Client: A lone tyrosine stands among the leucines, isoleucines and phenylalanines of this site on GrpE, a co-chaperone from Candidatus Marinimicrobia. How does my 66-residue minibinder meet it?

The target: MKKDETQKDTRDHEILEDEKSPDVNKGKTKSKEKEQQKNSEEKSKKKKEEAQQPEAEKTEPAEEKETDPLQILMDQLAQTEEQKKDLEDKFIRLVAEFDNYKKRMSRDFERQSEMVREKILLSLLPIMDDLDRLLQHEGENGNVSLEGIKLIRNNFERILNNYGVKTFESVGQPFDPEKHDAMMTRKSEEYDVPTVVEEFEKGYKINDKVLRHARVVVSAAE

The starting binder: MISEELIERHERLQAMAQEVREAVRRGDDVEEILALVDELIEATERAGEALERDRRRFRRRLRRAA

Consultant: That tyrosine, Y163, lies against the binder's T44. Both binder helices cover a hydrophobic stretch of the target that includes I120, L124, I127 and I152, with salt bridges to the target's E110, R117 and D130. Every structure and binding effect I describe is computed, not measured.

Client: Is E52R a gain-of-affinity edit?

Consultant: No, it reduces predicted affinity. E52, on the binder's second helix, forms a salt bridge with the target's R117. Arginine finds no stable partner, and the binder shifts. Putting positive charge near R117 is the likely problem. The starting design remains the parent, the best so far, on which each step builds.

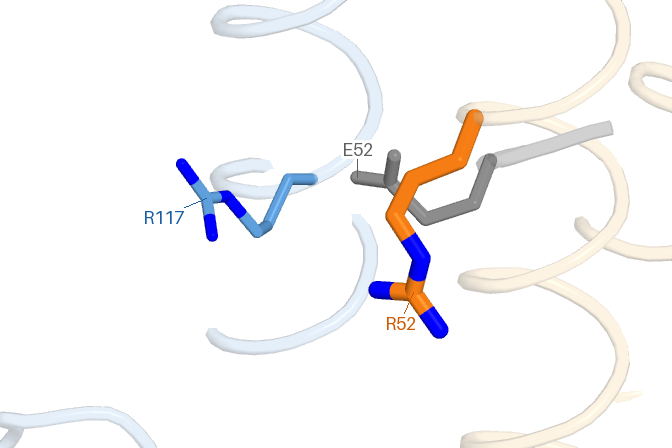
E52R beside R117, with the old side chain gray, the new one orange and target residues blue. Here and below, any dashes link polar atoms that lie close in one sampled model; the text counts only contacts that most of the models share.

Client: Suppose Q14Y/V24T/R64H were introduced. What would happen to binding?

Consultant: It would probably weaken, so the parent stays. On the first helix, V24 rests against the target's L131; the more polar threonine loses that contact, and the binder moves. Position 14 only grazes the target's S123 with either residue, and position 64 has no lasting contact. I suspect V24T, but it is not isolated.

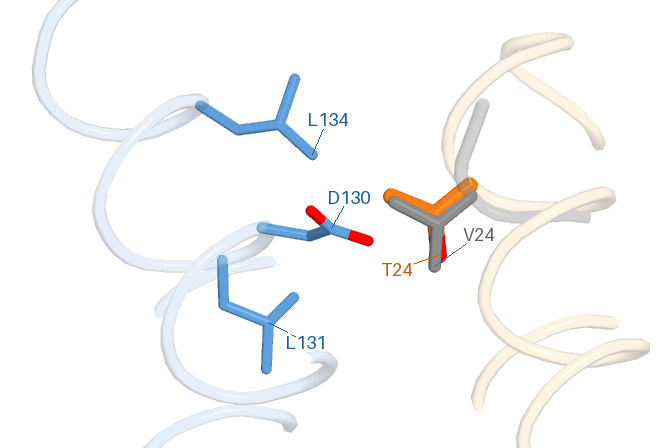
V24T with the target's D130, L131 and L134.

Client: Can I order I41V/R55F/R59F without worrying about losing binding?

Consultant: No, predicted binding drops sharply. In the parent's second helix, I41 meets the target's I159, R55 lies along F109 and S113, and both arginines pair with E110. Phenylalanine cannot supply those charges. The variant has no reliable placement, however, so its contacts are unknown and the blame cannot be divided.

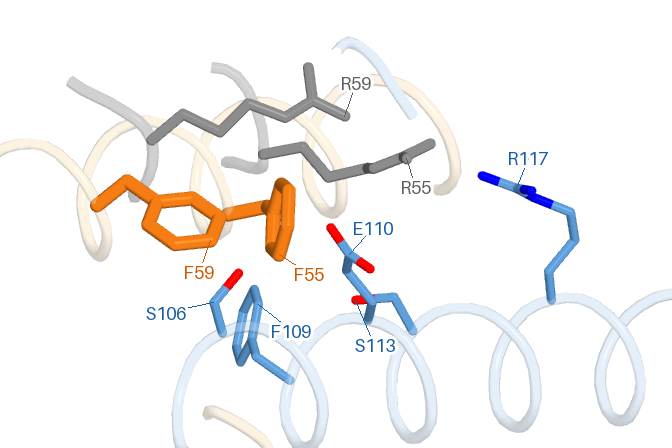
R55F/R59F near the target's F109, E110 and S113.

Client: Is R61V a poorer binder than the parent?

Consultant: No, it is predicted to be equivalent. R61, late in the second helix, only brushes the target's D12, and valine makes no consistent contact. The position seems to contribute little. A tie leaves the parent in place.

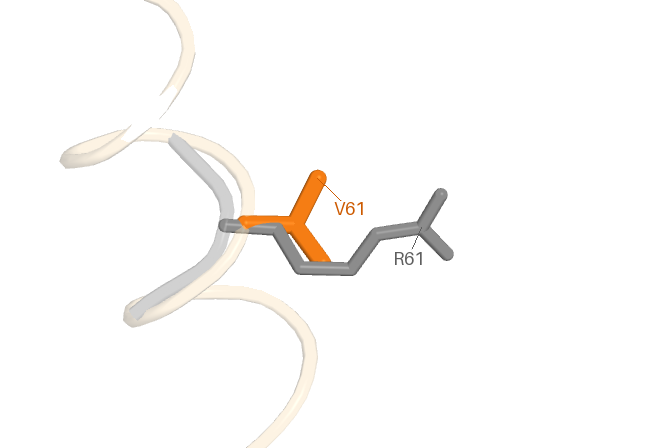
R61V, with the old binder laid onto the new pose and no target residue close enough to draw.

Client: What's the binding outcome of T44A?

Consultant: No meaningful shift is predicted, and the edit is not kept. Alanine gives up threonine's contact with the target's Y163, which suggests that this contact is worth little by itself.

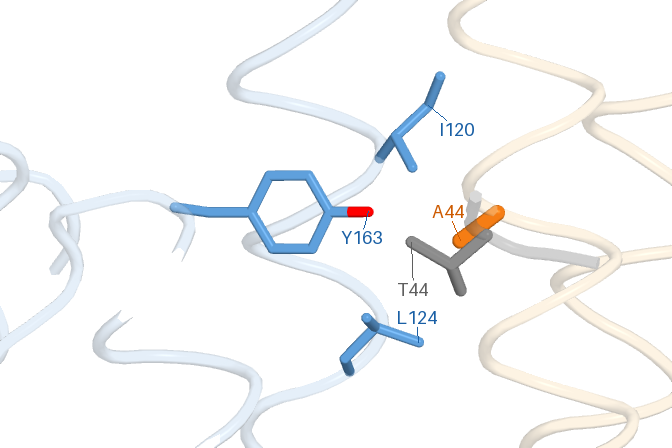
T44A with the target's I120, L124 and Y163.

Client: Does A17I/V37W/R59A gain affinity?

Consultant: No, predicted affinity falls. The parent's A17, on the first helix, just reaches the target's S123 and I127, while V37, on the second, skims I152 and F156. Larger side chains might crowd these spots, and alanine at 59 cannot pair with E110. With no dependable model of this complex, those remain guesses.

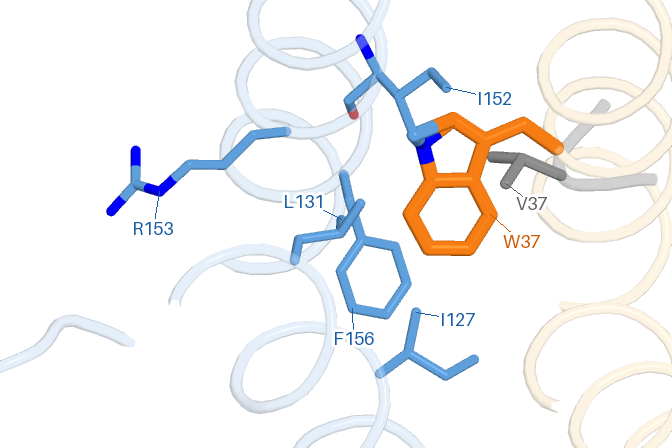
V37W among the target's I127, L131, I152 and F156.

Client: Suppose R59D went in alone?

Consultant: Binding would probably weaken. The edit replaces the arginine that pairs with the target's E110 by another acid. Repulsion is a reasonable inference, although the variant's position on the target is too uncertain to show it.

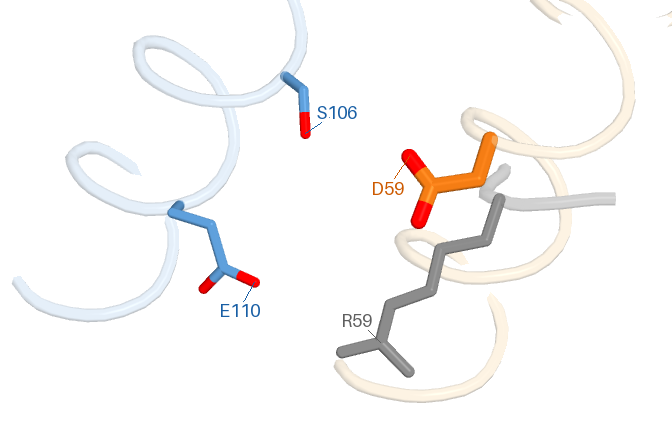
R59D with the target's S106 and E110.

Client: Could I safely order A17Y/R25E/F58N?

Consultant: No, expect a large loss of binding. The parent's R25 forms a salt bridge with the target's D130, and F58 covers M105 and F109. These edits reverse that charge, trade a hydrophobic ring for a small amide, and put a bulky ring at 17. Any could hurt, and no trustworthy pose emerges to separate them.

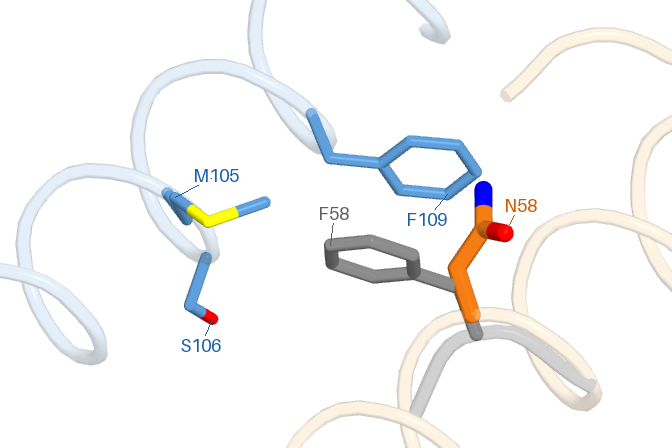
F58N by the target's M105, S106 and F109, with the variant laid onto the earlier design's pose.

Client: Is A17L/E45R/R57S a poorer binder than the parent?

Consultant: Yes, much poorer in the prediction. The parent's E45 only grazes the target's Y163, and R57 has no regular partner, so the old contacts explain little, and the new ones are unresolved. Leucine may be too long for position 17, but it has not come alone. We still have the original parent.

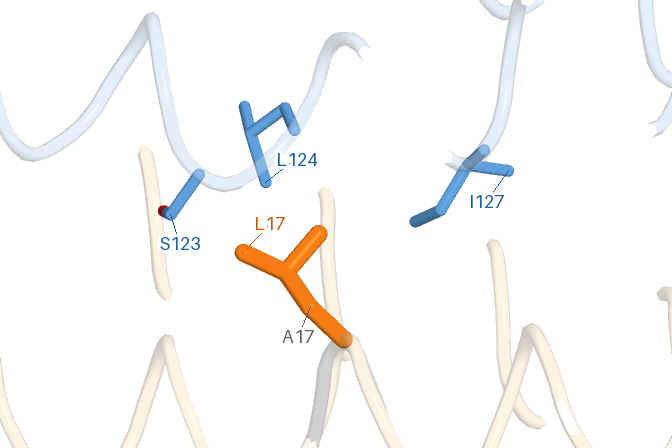
A17L by the target's S123, L124 and I127, with the variant laid onto the earlier design's pose.

Client: What's the outcome of E45A/R55I/R61E?

Consultant: A reduction in predicted binding, so it is set aside. Isoleucine at 55 preserves the packing against the target's F109 and S113 but cannot bridge to E110. Position 45 still brushes Y163, and 61 loses its faint contact with D12. The missing salt bridge may matter, though the other edits could share the cost.

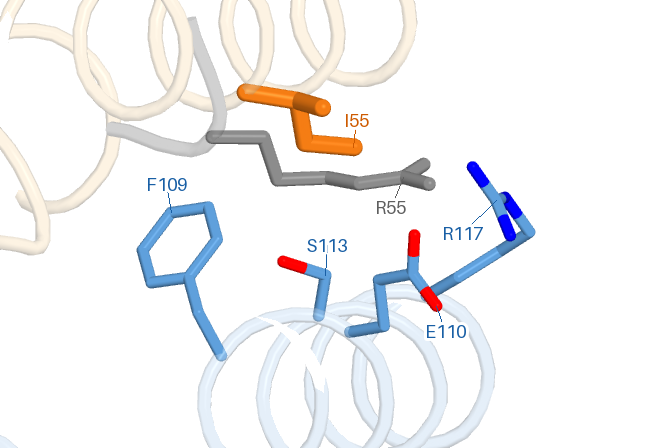
R55I with the target's F109, E110, S113 and R117.

Client: Is V24I a gain-of-affinity edit?

Consultant: Yes, predicted affinity improves, and this becomes the parent. Both residues sit against the target's L131, but isoleucine has an extra carbon that probably fills the space better while staying hydrophobic. Elsewhere, the binder's R55 is no longer close to the like charge of the target's R117, which may also help.

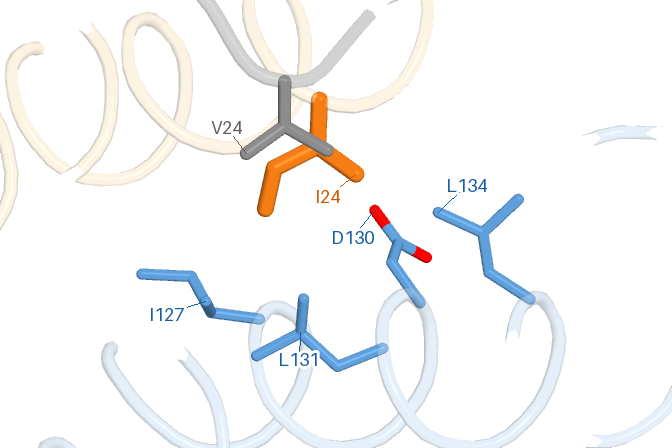
V24I with the target's I127, D130, L131 and L134.

Client: Suppose A17Q were added to that. What would happen?

Consultant: Binding would probably weaken, so we leave it out. Glutamine presses against the target's S123, which alanine only grazed, but the binder shifts: its I2 leaves Q112 and V116, and its L6 also leaves V116. A long polar side chain seems to fit poorly here, despite making a firmer local contact.

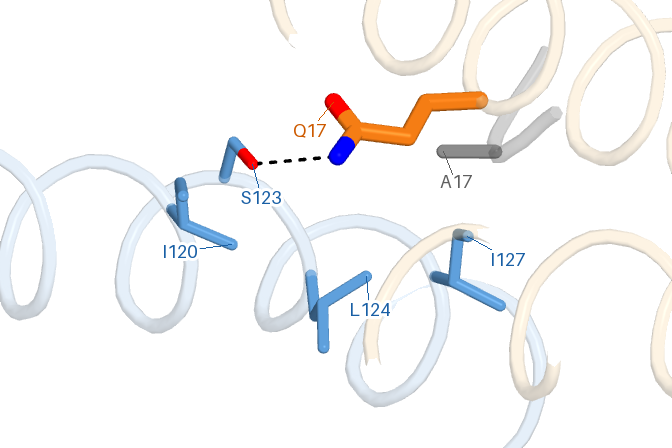
A17Q with the target's I120, S123, L124 and I127.

Client: Can I order H10Y without losing binding?

Consultant: Yes, predicted binding holds steady. On the first helix, either ring lies against the target's K119 and I120. Tyrosine lacks the hydrogen bond that histidine makes to S123 in this parent, apparently at little cost. The parent keeps H10.

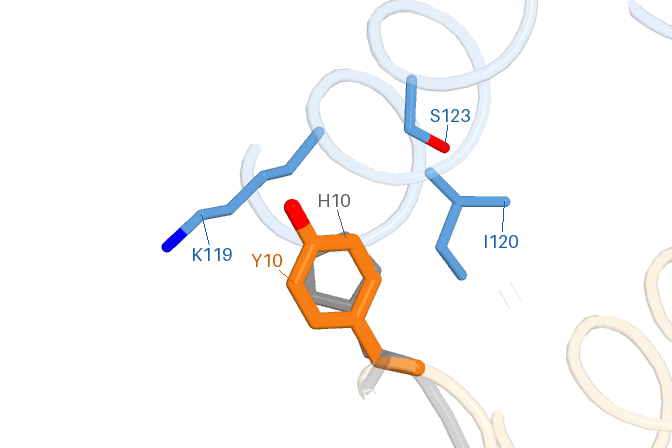
H10Y with the target's K119, I120 and S123.

Client: Is A17V/I41G/L62M a poorer binder than the parent?

Consultant: No, it is predicted to be far better, and it becomes the new parent. Valine at 17 nestles against the target's L124 and I127, plausibly because it adds hydrophobic surface with little length. Glycine at 41 gives up the packing on I159, only skimming it and Y163. Methionine at 62 trades leucine's contact with S106 for light touches on K102, M105 and S106.

Elsewhere, the binder's L34 gains the target's N155 and E45 makes a backbone hydrogen bond to Y163, while L13 loses I120. Removing bulk at 41 may let the helix settle differently, but no single edit can take the credit.

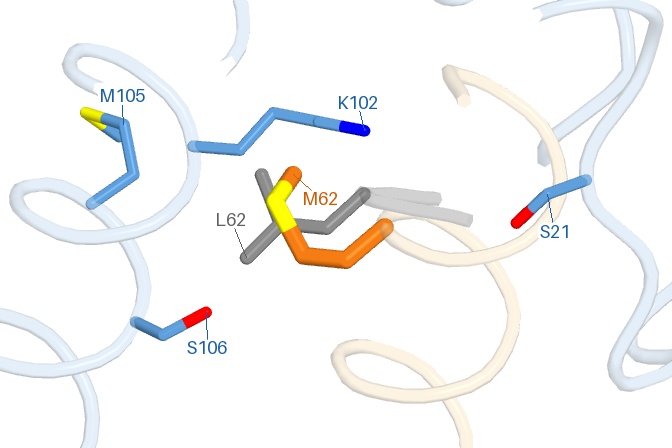
L62M with the target's K102, M105 and S106.

Client: What's the binding outcome of H10Y/G48F/E52N?

Consultant: No meaningful predicted shift, so the parent stands. G48, on the second helix, has no steady contact, whereas phenylalanine reaches the target's R117, I120, L121 and Y163. Y10 keeps K119 and I120. E52 has no persistent salt bridge in this parent, so asparagine has little to lose.

The binder also gains a hydrogen bond from Q14 to S123, and packing of L51 on V116 and M62 on M105. But I2 leaves Q112 and V116, and V17 leaves L124. The gains and losses may cancel.

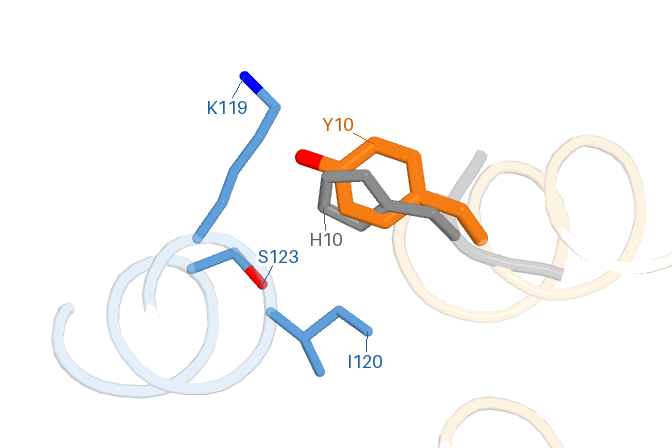
H10Y beside the target's K119, I120 and S123.

Client: Does M1G gain affinity?

Consultant: No, predicted affinity is unchanged, and M1 stays. This loop residue rests on the target's F109. Glycine hardly reaches it and the binder shifts, so the terminal contact looks dispensable.

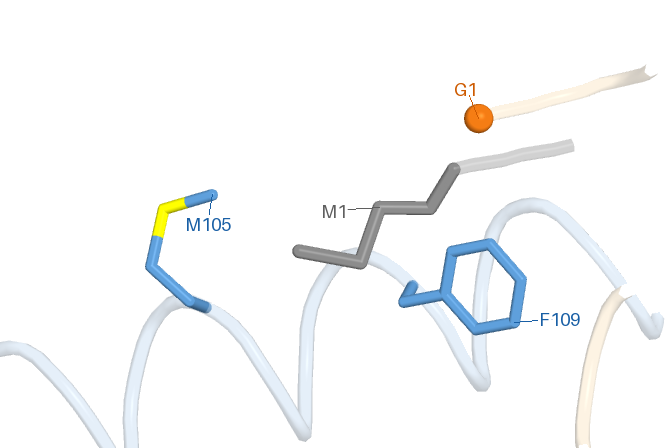
M1G with the target's M105 and F109.

Client: Suppose G48F/R55I/F58H were introduced?

Consultant: Probably little change in binding, and the parent is retained. F48 again meets the target's R117, I120, L121 and Y163. I55 keeps F109 and S113, but both it and R59 are now without a salt bridge to E110. H58 holds F109 and loses M105 and S106. The binder's L13 gains L124, and E45 swaps its backbone hydrogen bond to Y163 for another hydrogen bond to that residue. The new packing may offset the losses, though F48 is never tested alone.

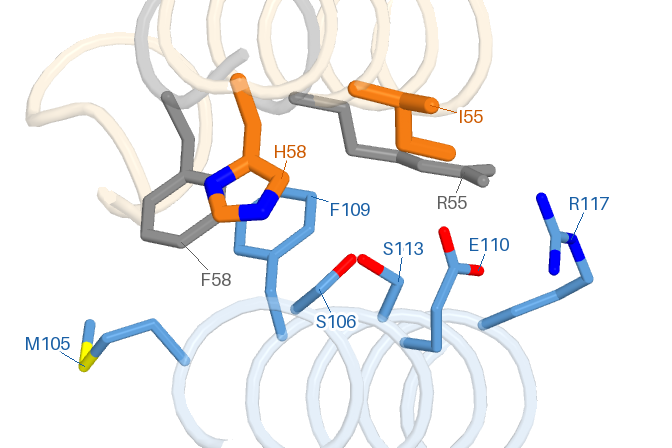
R55I/F58H with the target's M105, S106, F109, E110 and S113.

Client: Which design comes out best overall?

Consultant: A17V/V24I/I41G/L62M. It is predicted to bind far better than the start, with a confidently modelled interface.

Its sequence: MISEELIERHERLQAMVQEVREAIRRGDDVEEILALVDELGEATERAGEALERDRRRFRRRMRRAA

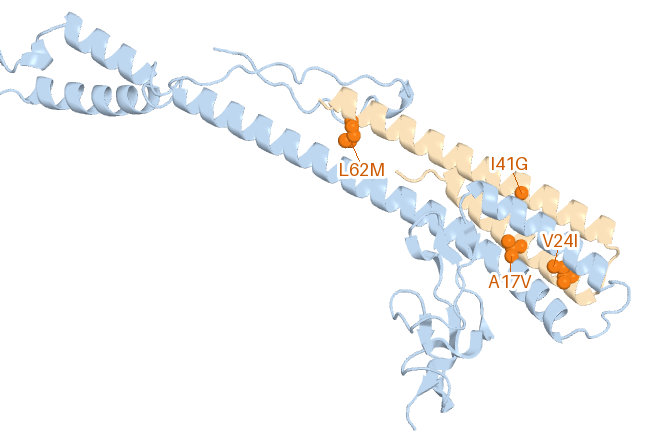
The whole final complex, with the target pale blue, the binder pale orange and side chains that differ from the start as orange spheres.

Client: So what does this target want from a binder?

Consultant: The predictions favor well-fitted hydrophobic side chains. On the first helix, V17 and V20 cover the target's I127, with V17 also on L124, and I24 meets L131. I24 is the only edit that helps in isolation. On the second helix, V30, I33 and L34 surround I152, while V37 and L40 meet F156. Glycine at 41 belongs to the best design, although its own contribution is unknown.

Around that core, the best design has a ring at 10 against K119 and I120, F58 against M105 and F109, and arginines facing acids: R21 at D130, and R55 and R59 at E110. The E110 bridges can be lost without a predicted penalty in a variant that adds packing elsewhere. Positions 1, 44 and 61 each tolerate a smaller residue.

The predictions argue against an acid at 59, arginine at 52 and glutamine at 17. Be wary, too, of threonine at 24 and anything larger than valine at 17, though that evidence comes mostly from combined edits. Added contacts help only if the rest of the interface holds, so judge each edit by what the whole binder gains and loses.